# Designing a minibinder against an NAD(P)H-binding protein

How does a small protein grip an exposed, greasy helix bordered by positive charges? Nonpolar side chains gain from being shielded from water, whereas charged groups need either water or a suitable partner. That is the problem at this site on an NAD(P)H-binding protein from Actinomycetota. All structures and binding outcomes here come from computation, not from measurement.

Target sequence: MRIALLGGTGRTGRQLIRVLLDRGHELNALVRTPAKIRPDLERVNMIVGVSDSPQALNDLLKDADIVISALGPDKKDPTLQSRTAAVLIPAMNRHGIVRFIGVSGEGVDLPGDRKNLVAKVVTFGIQRLAGPMVQDKFREYELFRVSDLDWTLVRPPRLKDTKATGKITHDAHHATGSSSITRADLAVFIADLIEDPDYVQQAPFVAGI

Starting binder, 66 residues in three helices: MKLSELEKMVADFREDIAEARENDGENGIKEVKEAVEFLLEEFEGGDDKDSKDAVKFLRELLKLLQ

The two are predicted to dock like this:
């Protein structure tokens, strides 16, 4: 598939690029500047721009089959996620692209959630350390919820840079598992969702075991 | 945060902690204790009211997890 990728130069995005390229996908990646690690980007069609630019998103979506976002929160720009969604959703409609997979967070509370004790503690911490960004992730969810897109917003806890474990748990509404997940394991889970409709229009929790 | 809100939050977690101990013993709370300890480190450097309130709450939880 040809994948339109946001946040590809971030720590999660770099893991996604490796996994997606290893699976034989082609990438259009939105970057503010090219990364210094050239092997990952030599096989990638780079679009230079910011995530809330209609022109950059139009170029990013050209010939794309699916959109994936690993766009991370930015303390200096706490409305980034919702502003990006507000421009991206209409652009996806104009290009006839219906599938979106993005990274939200365990700190976002949705109706029907059931959290184990570990997830409740993690939620408490995230909401107090990153409150404005959690609210922005909730606004992002609201924009996708009222759209007609086949969206999935994955809700991981703390992200770690250690090696993949291959041991994760996930569910649409039940937060179980540990207080963390590796970025490598998260990238594999996101890549698996490309061909798996299990979480269309849902926001699954995902965590290490 | 008002004292009554702190007391309610602690009470809700006390029930959850007791249930986890009953079901899984000390293994059922090991990951919770580690998460609380990690969050205490993240908040201890803060001078603001939210950080101080978080530390106060997390220390009460740690007592329950002993």
């Amino acid at each position: 598939m040809r994948i339109a990728l946001l946040g590809g130069t971030g720590r999660t995005g770099r893991q996604l690029i490796r996994v997606l390229l290893d699976r034989g996908h082609e990438l259009n990646a939105l970057v503010r500047t090219p990364a210094k690690i050239r092997p990952d980007l030599e096989r990638v069609n780079m679009i230079v721009g910011v995530s809330d630019s209609p022109q950059a998103l139009n170029d990013l979506l050209k010939d794309a089959d699916i959109v994936i976002s690993a766009l991370g929160p930015d303390k200096k720009d706490p409305t980034l996620q919702s502003r990006t969604a507000a421009v991206l959703i209409p652009a996806m409609n104009r290009h006839g692209i219906v599938r979106f997979i993005g990274v939200s967070g365990e700190g976002v509370d949705l109706p029907g959630d059931r959290k184990n004790l570990v997830a409740k503690v993690v939620t408490f911490g995230i909401q107090r350390l990153a409150g404005p960004m959690v609210q922005d992730k909730f606004r992002e969810y609201e924009l996708f919820r009222v759209s007609d897109l086949d969206w999935t917003l994955v809700r991981p806890p703390r992200l770690k840079d250690t090696k993949a474990t291959g041991k994760i748990t996930h569910d649409a509404h039940h937060a179980t598992g540990s207080s963390s997940i590796t970025r490598a394991d998260l990238a594999v889970f996101i890549a698996d969702l490309i061909e798996d409709p299990d979480y269309v229009q849902q926001a699954p929790f995902v965590a290490g075991i | 945060m008002k004292l009554s809100e702190l007391e309610k939050m602690v009470a809700d977690f006390r029930e959850d902690i007791a249930e986890a101990r009953e079901n899984d013993g000390e293994n059922g709370i090991k990951e919770v204790k580690e998460a609380v300890e990690f969050l205490l480190e993240e908040f201890e450097g803060g001078d603001d009211k939210d950080s101080k309130d978080a530390v106060k709450f997390l220390r009460e939880l740690l007592k329950l997890l002993q």

The target's helix presents nonpolar Leu117, Val118, Val121, Val122, Phe124, Ile126 and Leu129, with Gly125 among them and Lys120 and Arg128 alongside. Its Asn116 and Ser179 lie in loops, and Arg158 on a strand. Each step mutates the incumbent, the best binder up to that point, and is judged against it.

## Leu39Val

Leu39, in the binder's second helix, rests against target Val121 and Gly125. With valine there, predicted affinity is essentially unchanged, and the incumbent stays. Val39 keeps Val121 but loses Gly125. Binder Val32 also loses target Val118, while binder Ala35 meets Val118 and Val121, perhaps compensating.

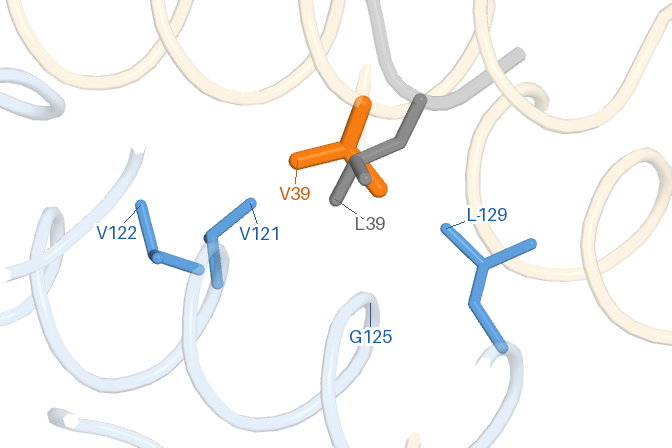
Leu39Val near target Val121, Val122, Gly125 and Leu129, with the old side chain gray, the new one orange and target residues blue. Each close-up shows one of several predicted models, with close polar atoms joined by dashes; some don't hold up in repeat predictions, and the text doesn't count them.

## Leu39Tyr

The same leucine, touching target Val121 and Gly125, becomes tyrosine. The variant is superior by the score and becomes the incumbent. Tyr39 covers target Val122, Gly125 and Leu129, while binder Ala35 picks up Val121. Glycine has no side chain, so it probably leaves a hollow that a broad ring can fill.

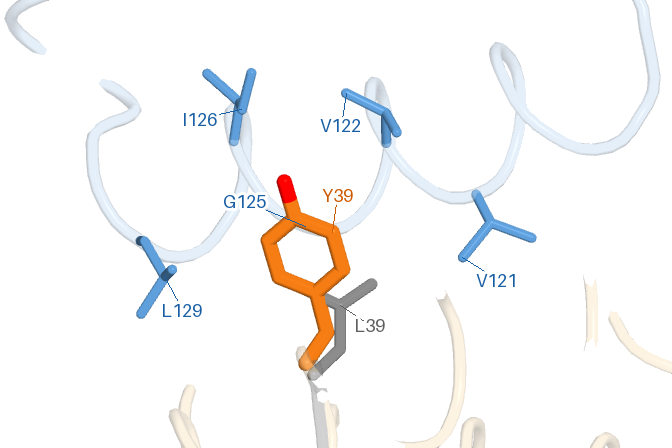
Leu39Tyr beside target Val121, Val122, Gly125, Ile126 and Leu129.

## Asp16Met

Asp16, in the binder's first helix, touches target Leu117 and forms a salt bridge with Lys120. Methionine is predicted to destabilize the complex severely, and no reliable binding arrangement emerges. Losing the lysine's charge partner is the likely cause.

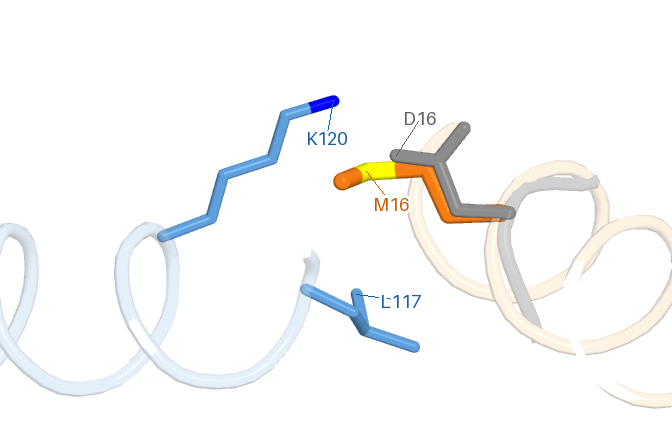
Asp16Met overlaid on the incumbent's pose, with target Leu117 and Lys120.

## Leu58Val

Leu58, in the binder's third helix, leans on target Phe124. Shortened to valine, it gives a design predicted to bind more weakly. Val58 only grazes the ring, and a new contact from binder Phe43 to Phe124 apparently cannot make up for its shorter reach.

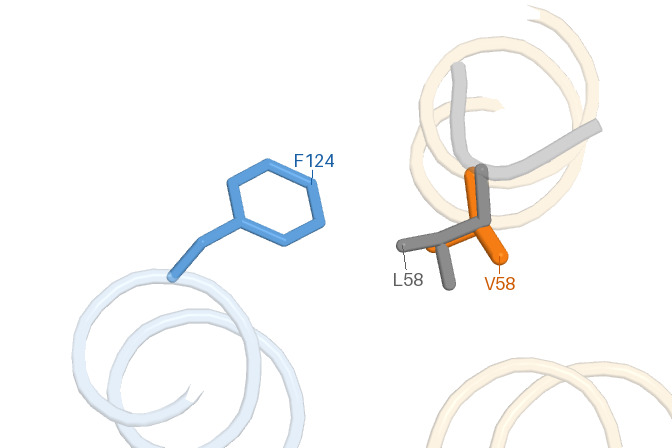
Leu58Val beside target Phe124.

## Asp16Trp, Ala35Val and Ala54Val

These mutations replace the binder's Asp16, which meets target Leu117 and Lys120, Ala35, which touches Val121, and Ala54, which touches Phe124. Predicted affinity falls sharply. Trp16 lies against Lys120 without a salt bridge, Val35 keeps Val121, and Val54 contacts Phe124 and Arg128. New hydrogen bonds to target Ser179 and the Val122 backbone do not rescue the design. The lost charge pair is a plausible cause, though no mutation is isolated here.

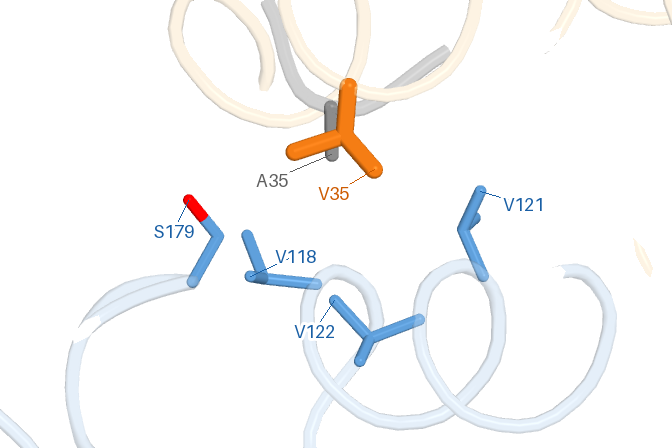
Ala35Val among target Val118, Val121, Val122 and Ser179.

## Leu58Met

Methionine replaces the binder leucine that sits against target Phe124. The result is inferior by the score. Met58 retains Phe124 and adds target Val121, so the contacts do not explain the loss.

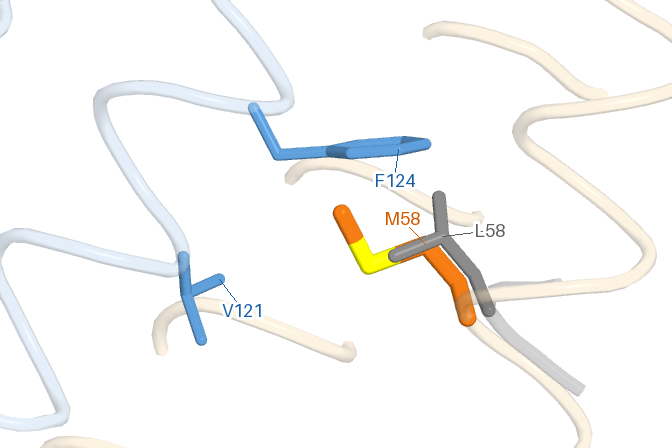
Leu58Met with target Val121 and Phe124.

## Asp16Leu

Binder Asp16, neighbor of target Leu117 and charge partner of Lys120, now becomes leucine. The variant is predicted to bind far more weakly and cannot be placed on the target with confidence. Leucine is branched much like aspartate, which suggests that charge matters more than shape here.

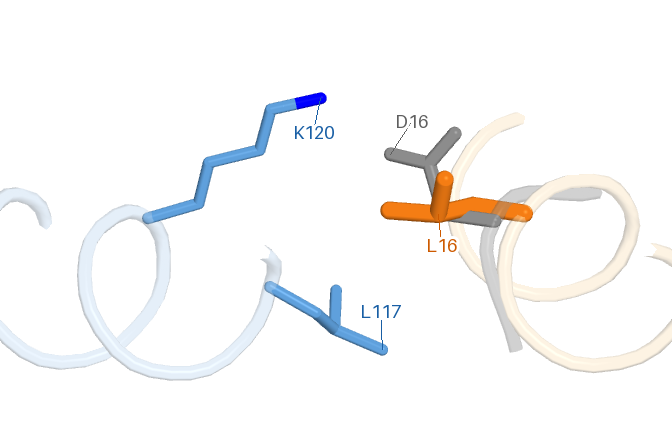
Asp16Leu overlaid on the incumbent's pose, with target Leu117 and Lys120.

## Ile17Gln, Phe43Tyr and Phe57Met

In the incumbent, Ile17 brushes target Leu117, Phe43 covers Gly125, Arg128 and Leu129, and Phe57 meets Phe124. Together, the mutations are predicted to destabilize the complex greatly, leaving its geometry uncertain. Added polarity or the loss of a ring could disturb the nonpolar packing, but their effects cannot be separated.

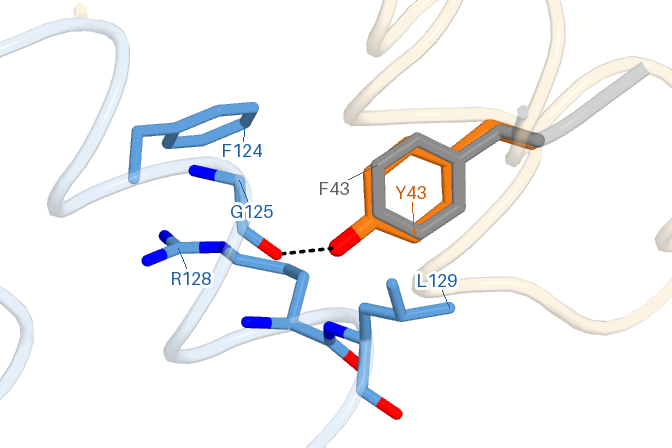
Phe43Tyr near target Phe124, Gly125, Arg128 and Leu129.

## Gly28Leu, Gly46Arg and Ala54Ser

Neither Gly28, in the binder's second helix, nor Gly46, in a loop, touches the target consistently, while Ala54 contacts target Phe124. Predicted affinity rises, and all three mutations pass into the new incumbent. Leu28 skims target Asn116 and Val118, Arg46 lies against Leu129, and Ser54 keeps Phe124. Wider coverage or a less flexible backbone may help, but no single mutation can be credited.

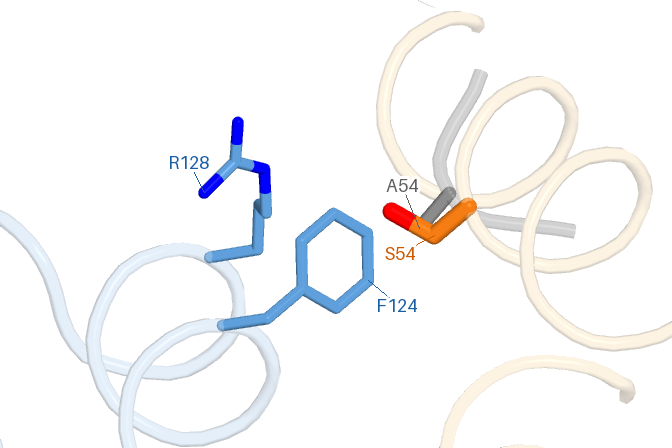
Ala54Ser beside target Phe124 and Arg128.

## Met1Leu, Glu42Ala and Leu58Met

The binder's terminal Met1 lightly contacts target Phe124 and Arg128, Glu42 touches Leu129, and Leu58 touches Phe124. The triple mutant is about level by the score and is not kept. Leu1 meets Arg128, Ala42 retains Leu129, and Met58 and binder Phe43 both contact Phe124. Since Leu58Met alone was unfavorable, the accompanying mutations or the changed background may offset it.

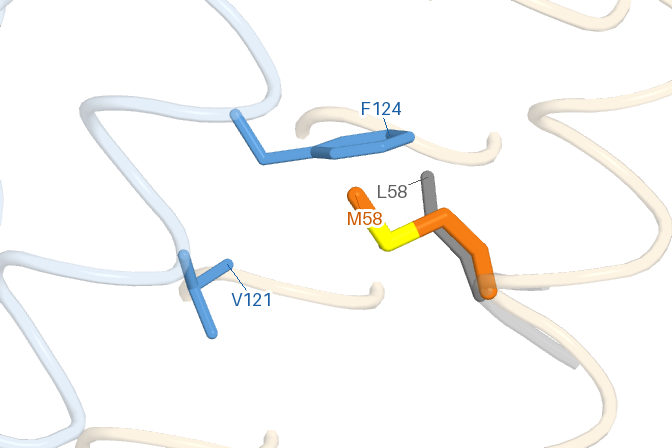
Leu58Met, as part of the triple mutant, with target Val121 and Phe124.

## Val36Met

Val36, in the binder's second helix, sits against target Val121. With methionine, the design is predicted to bind more weakly. Met36 touches the same residue, so the contacts offer no explanation, although a longer chain might crowd the spot.

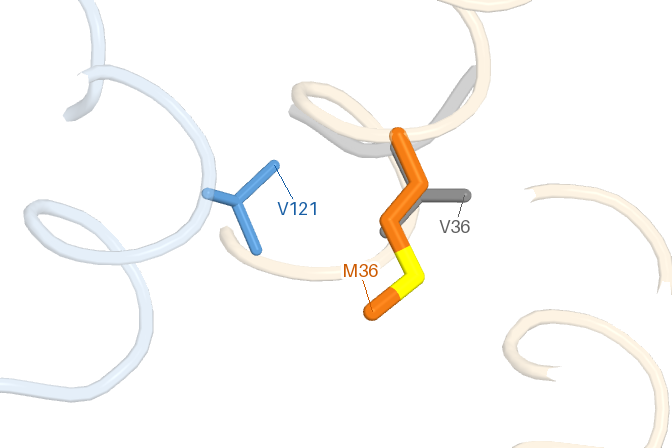
Val36Met beside target Val121.

## Tyr39Arg, Glu42Gln and Phe57Trp

Binder Tyr39 spans target Val122, Gly125 and Leu129, Glu42 touches Leu129, and Phe57 meets Phe124. Predicted affinity falls steeply, and no dependable model of the complex results. Arginine may be ill suited to a nonpolar patch near target Arg158, but the bulkier tryptophan or the lost acid could also be responsible.

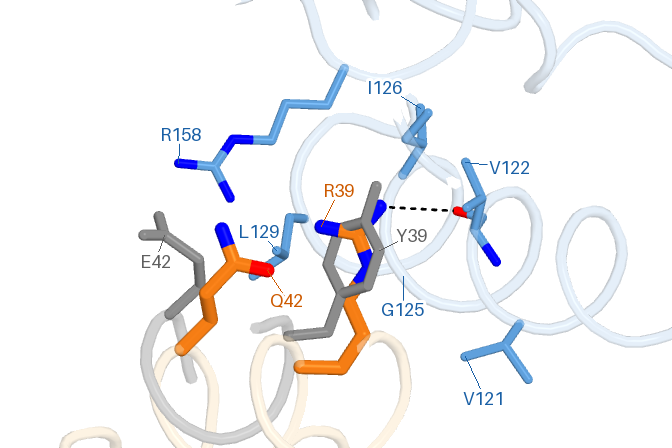
Tyr39Arg and Glu42Gln near target Val121, Val122, Gly125, Ile126, Leu129 and Arg158.

## Leu58Arg

Arginine takes the place of the binder leucine contacting target Phe124. This variant is far inferior by the score. Arg58 makes no lasting contact with the target, and binder Tyr39 leaves Gly125 and Leu129 for Ile126 and the Arg158 backbone. A charge at this nonpolar position seems to unsettle the wider interface.

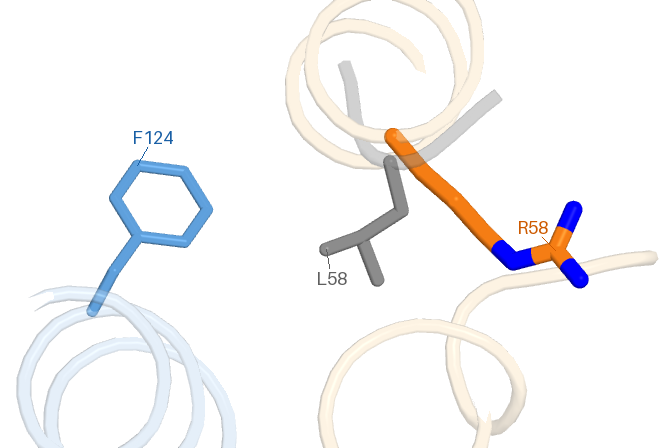
Leu58Arg beside target Phe124.

## Tyr39Glu

The binder tyrosine lying over target Val122, Gly125 and Leu129 becomes glutamate. The mutation is predicted to destabilize the complex. Glu39 forms a salt bridge with target Arg158 but gives up the ring's packing. Nonpolar coverage appears to be worth more here than a charge pair.

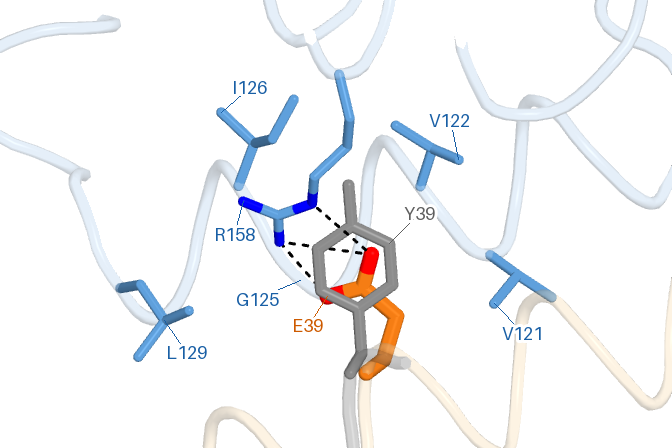
Tyr39Glu among target Val121, Val122, Gly125, Ile126, Leu129 and Arg158.

## Phe13Tyr

Phe13, in the binder's first helix, contacts target Leu117, Lys120 and Val121. Adding a hydroxyl leaves predicted affinity about where it was, and the incumbent stands. Tyr13 loses Val121 but keeps Leu117 and Lys120, so either ring seems adequate.

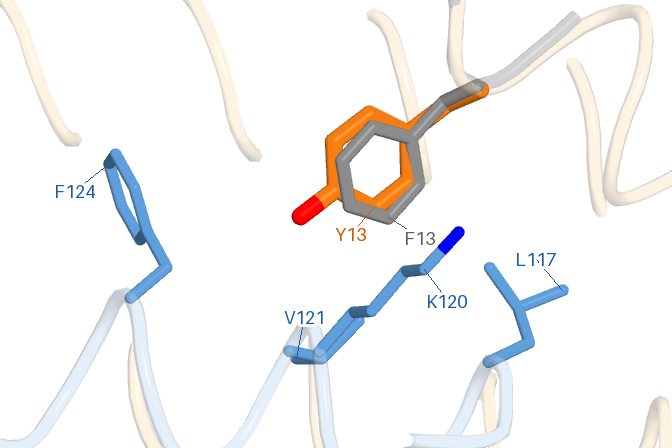
Phe13Tyr with target Leu117, Lys120, Val121 and Phe124.

## Leu28Thr

Binder Leu28, in glancing contact with target Asn116 and Val118, becomes threonine. The variant is predicted to bind about as tightly and is not adopted. Thr28 has no persistent target contact, suggesting that leucine's light touch contributes little.

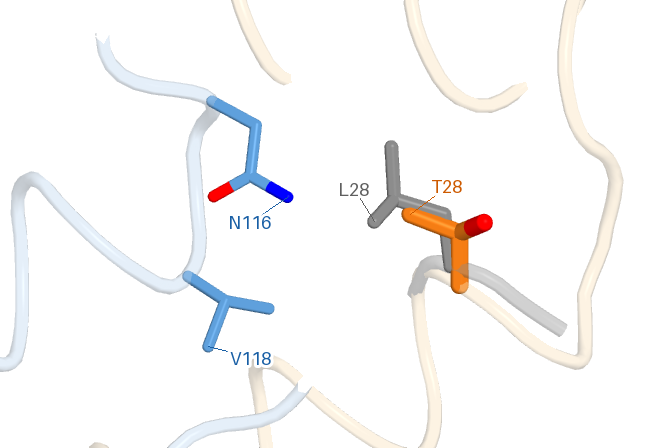
Leu28Thr near target Asn116 and Val118.

## Leu28Tyr

Tyrosine replaces the same binder leucine at the fringe of target Asn116 and Val118. The design is predicted to bind more tightly and becomes the incumbent. Tyr28 nestles against target Leu117 and Val118 and hydrogen-bonds to their backbone and to Asn116. Backbone amides at the start of a helix lack partners within it, and tyrosine probably has the length to offer them a hydroxyl while its ring buries nonpolar surface.

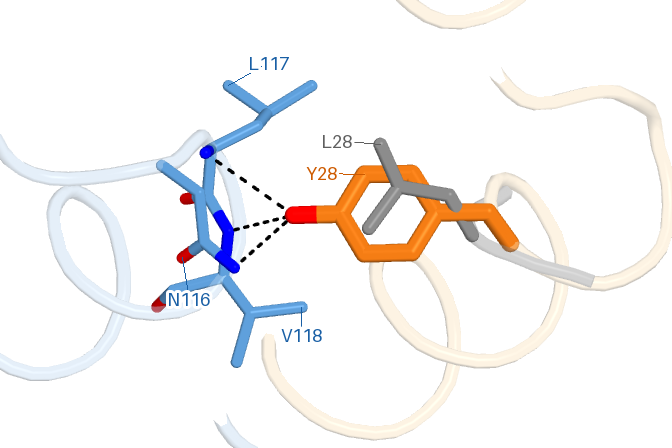
Leu28Tyr with target Asn116, Leu117 and Val118.

## What the target asks of a binder

The best design carries Gly28Tyr, Leu39Tyr, Gly46Arg and Ala54Ser. It is far superior to the start by the score, and its interface is predicted with confidence.

Final binder: MKLSELEKMVADFREDIAEARENDGENYIKEVKEAVEFYLEEFEGRDDKDSKDSVKFLRELLKLLQ

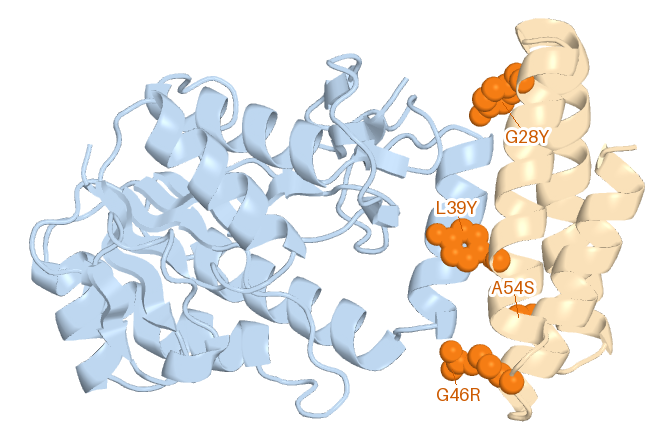
The final complex, with the target pale blue, the binder pale orange and side chains that differ from the start as orange spheres.

The predictions favor nonpolar coverage along the target helix. Binder Phe13, Ile17 and Val32 cover target Leu117, and Val36 meets Val121. Binder Met9, Phe57 and Leu58 surround target Phe124, while Tyr39 and Phe43 lie over Gly125 and Leu129. Leucine is the preferred residue among those tried at binder position 58, valine is preferred to methionine at 36, and tyrosine does best at 39.

At the edges, the predictions favor well-placed polar groups: Tyr28 at the start of the target helix, and the acid of Asp16 opposite target Lys120. In the final model, binder Asp50 also forms a salt bridge with target Arg128, and Ser54 hydrogen-bonds to it, though neither interaction is tested alone. Arg46 shows no steady contact in that model, so its role is uncertain.

The predictions argue against nonpolar replacements for binder Asp16, against charged residues at 39 or 58, and against assuming that an extra contact means a better design.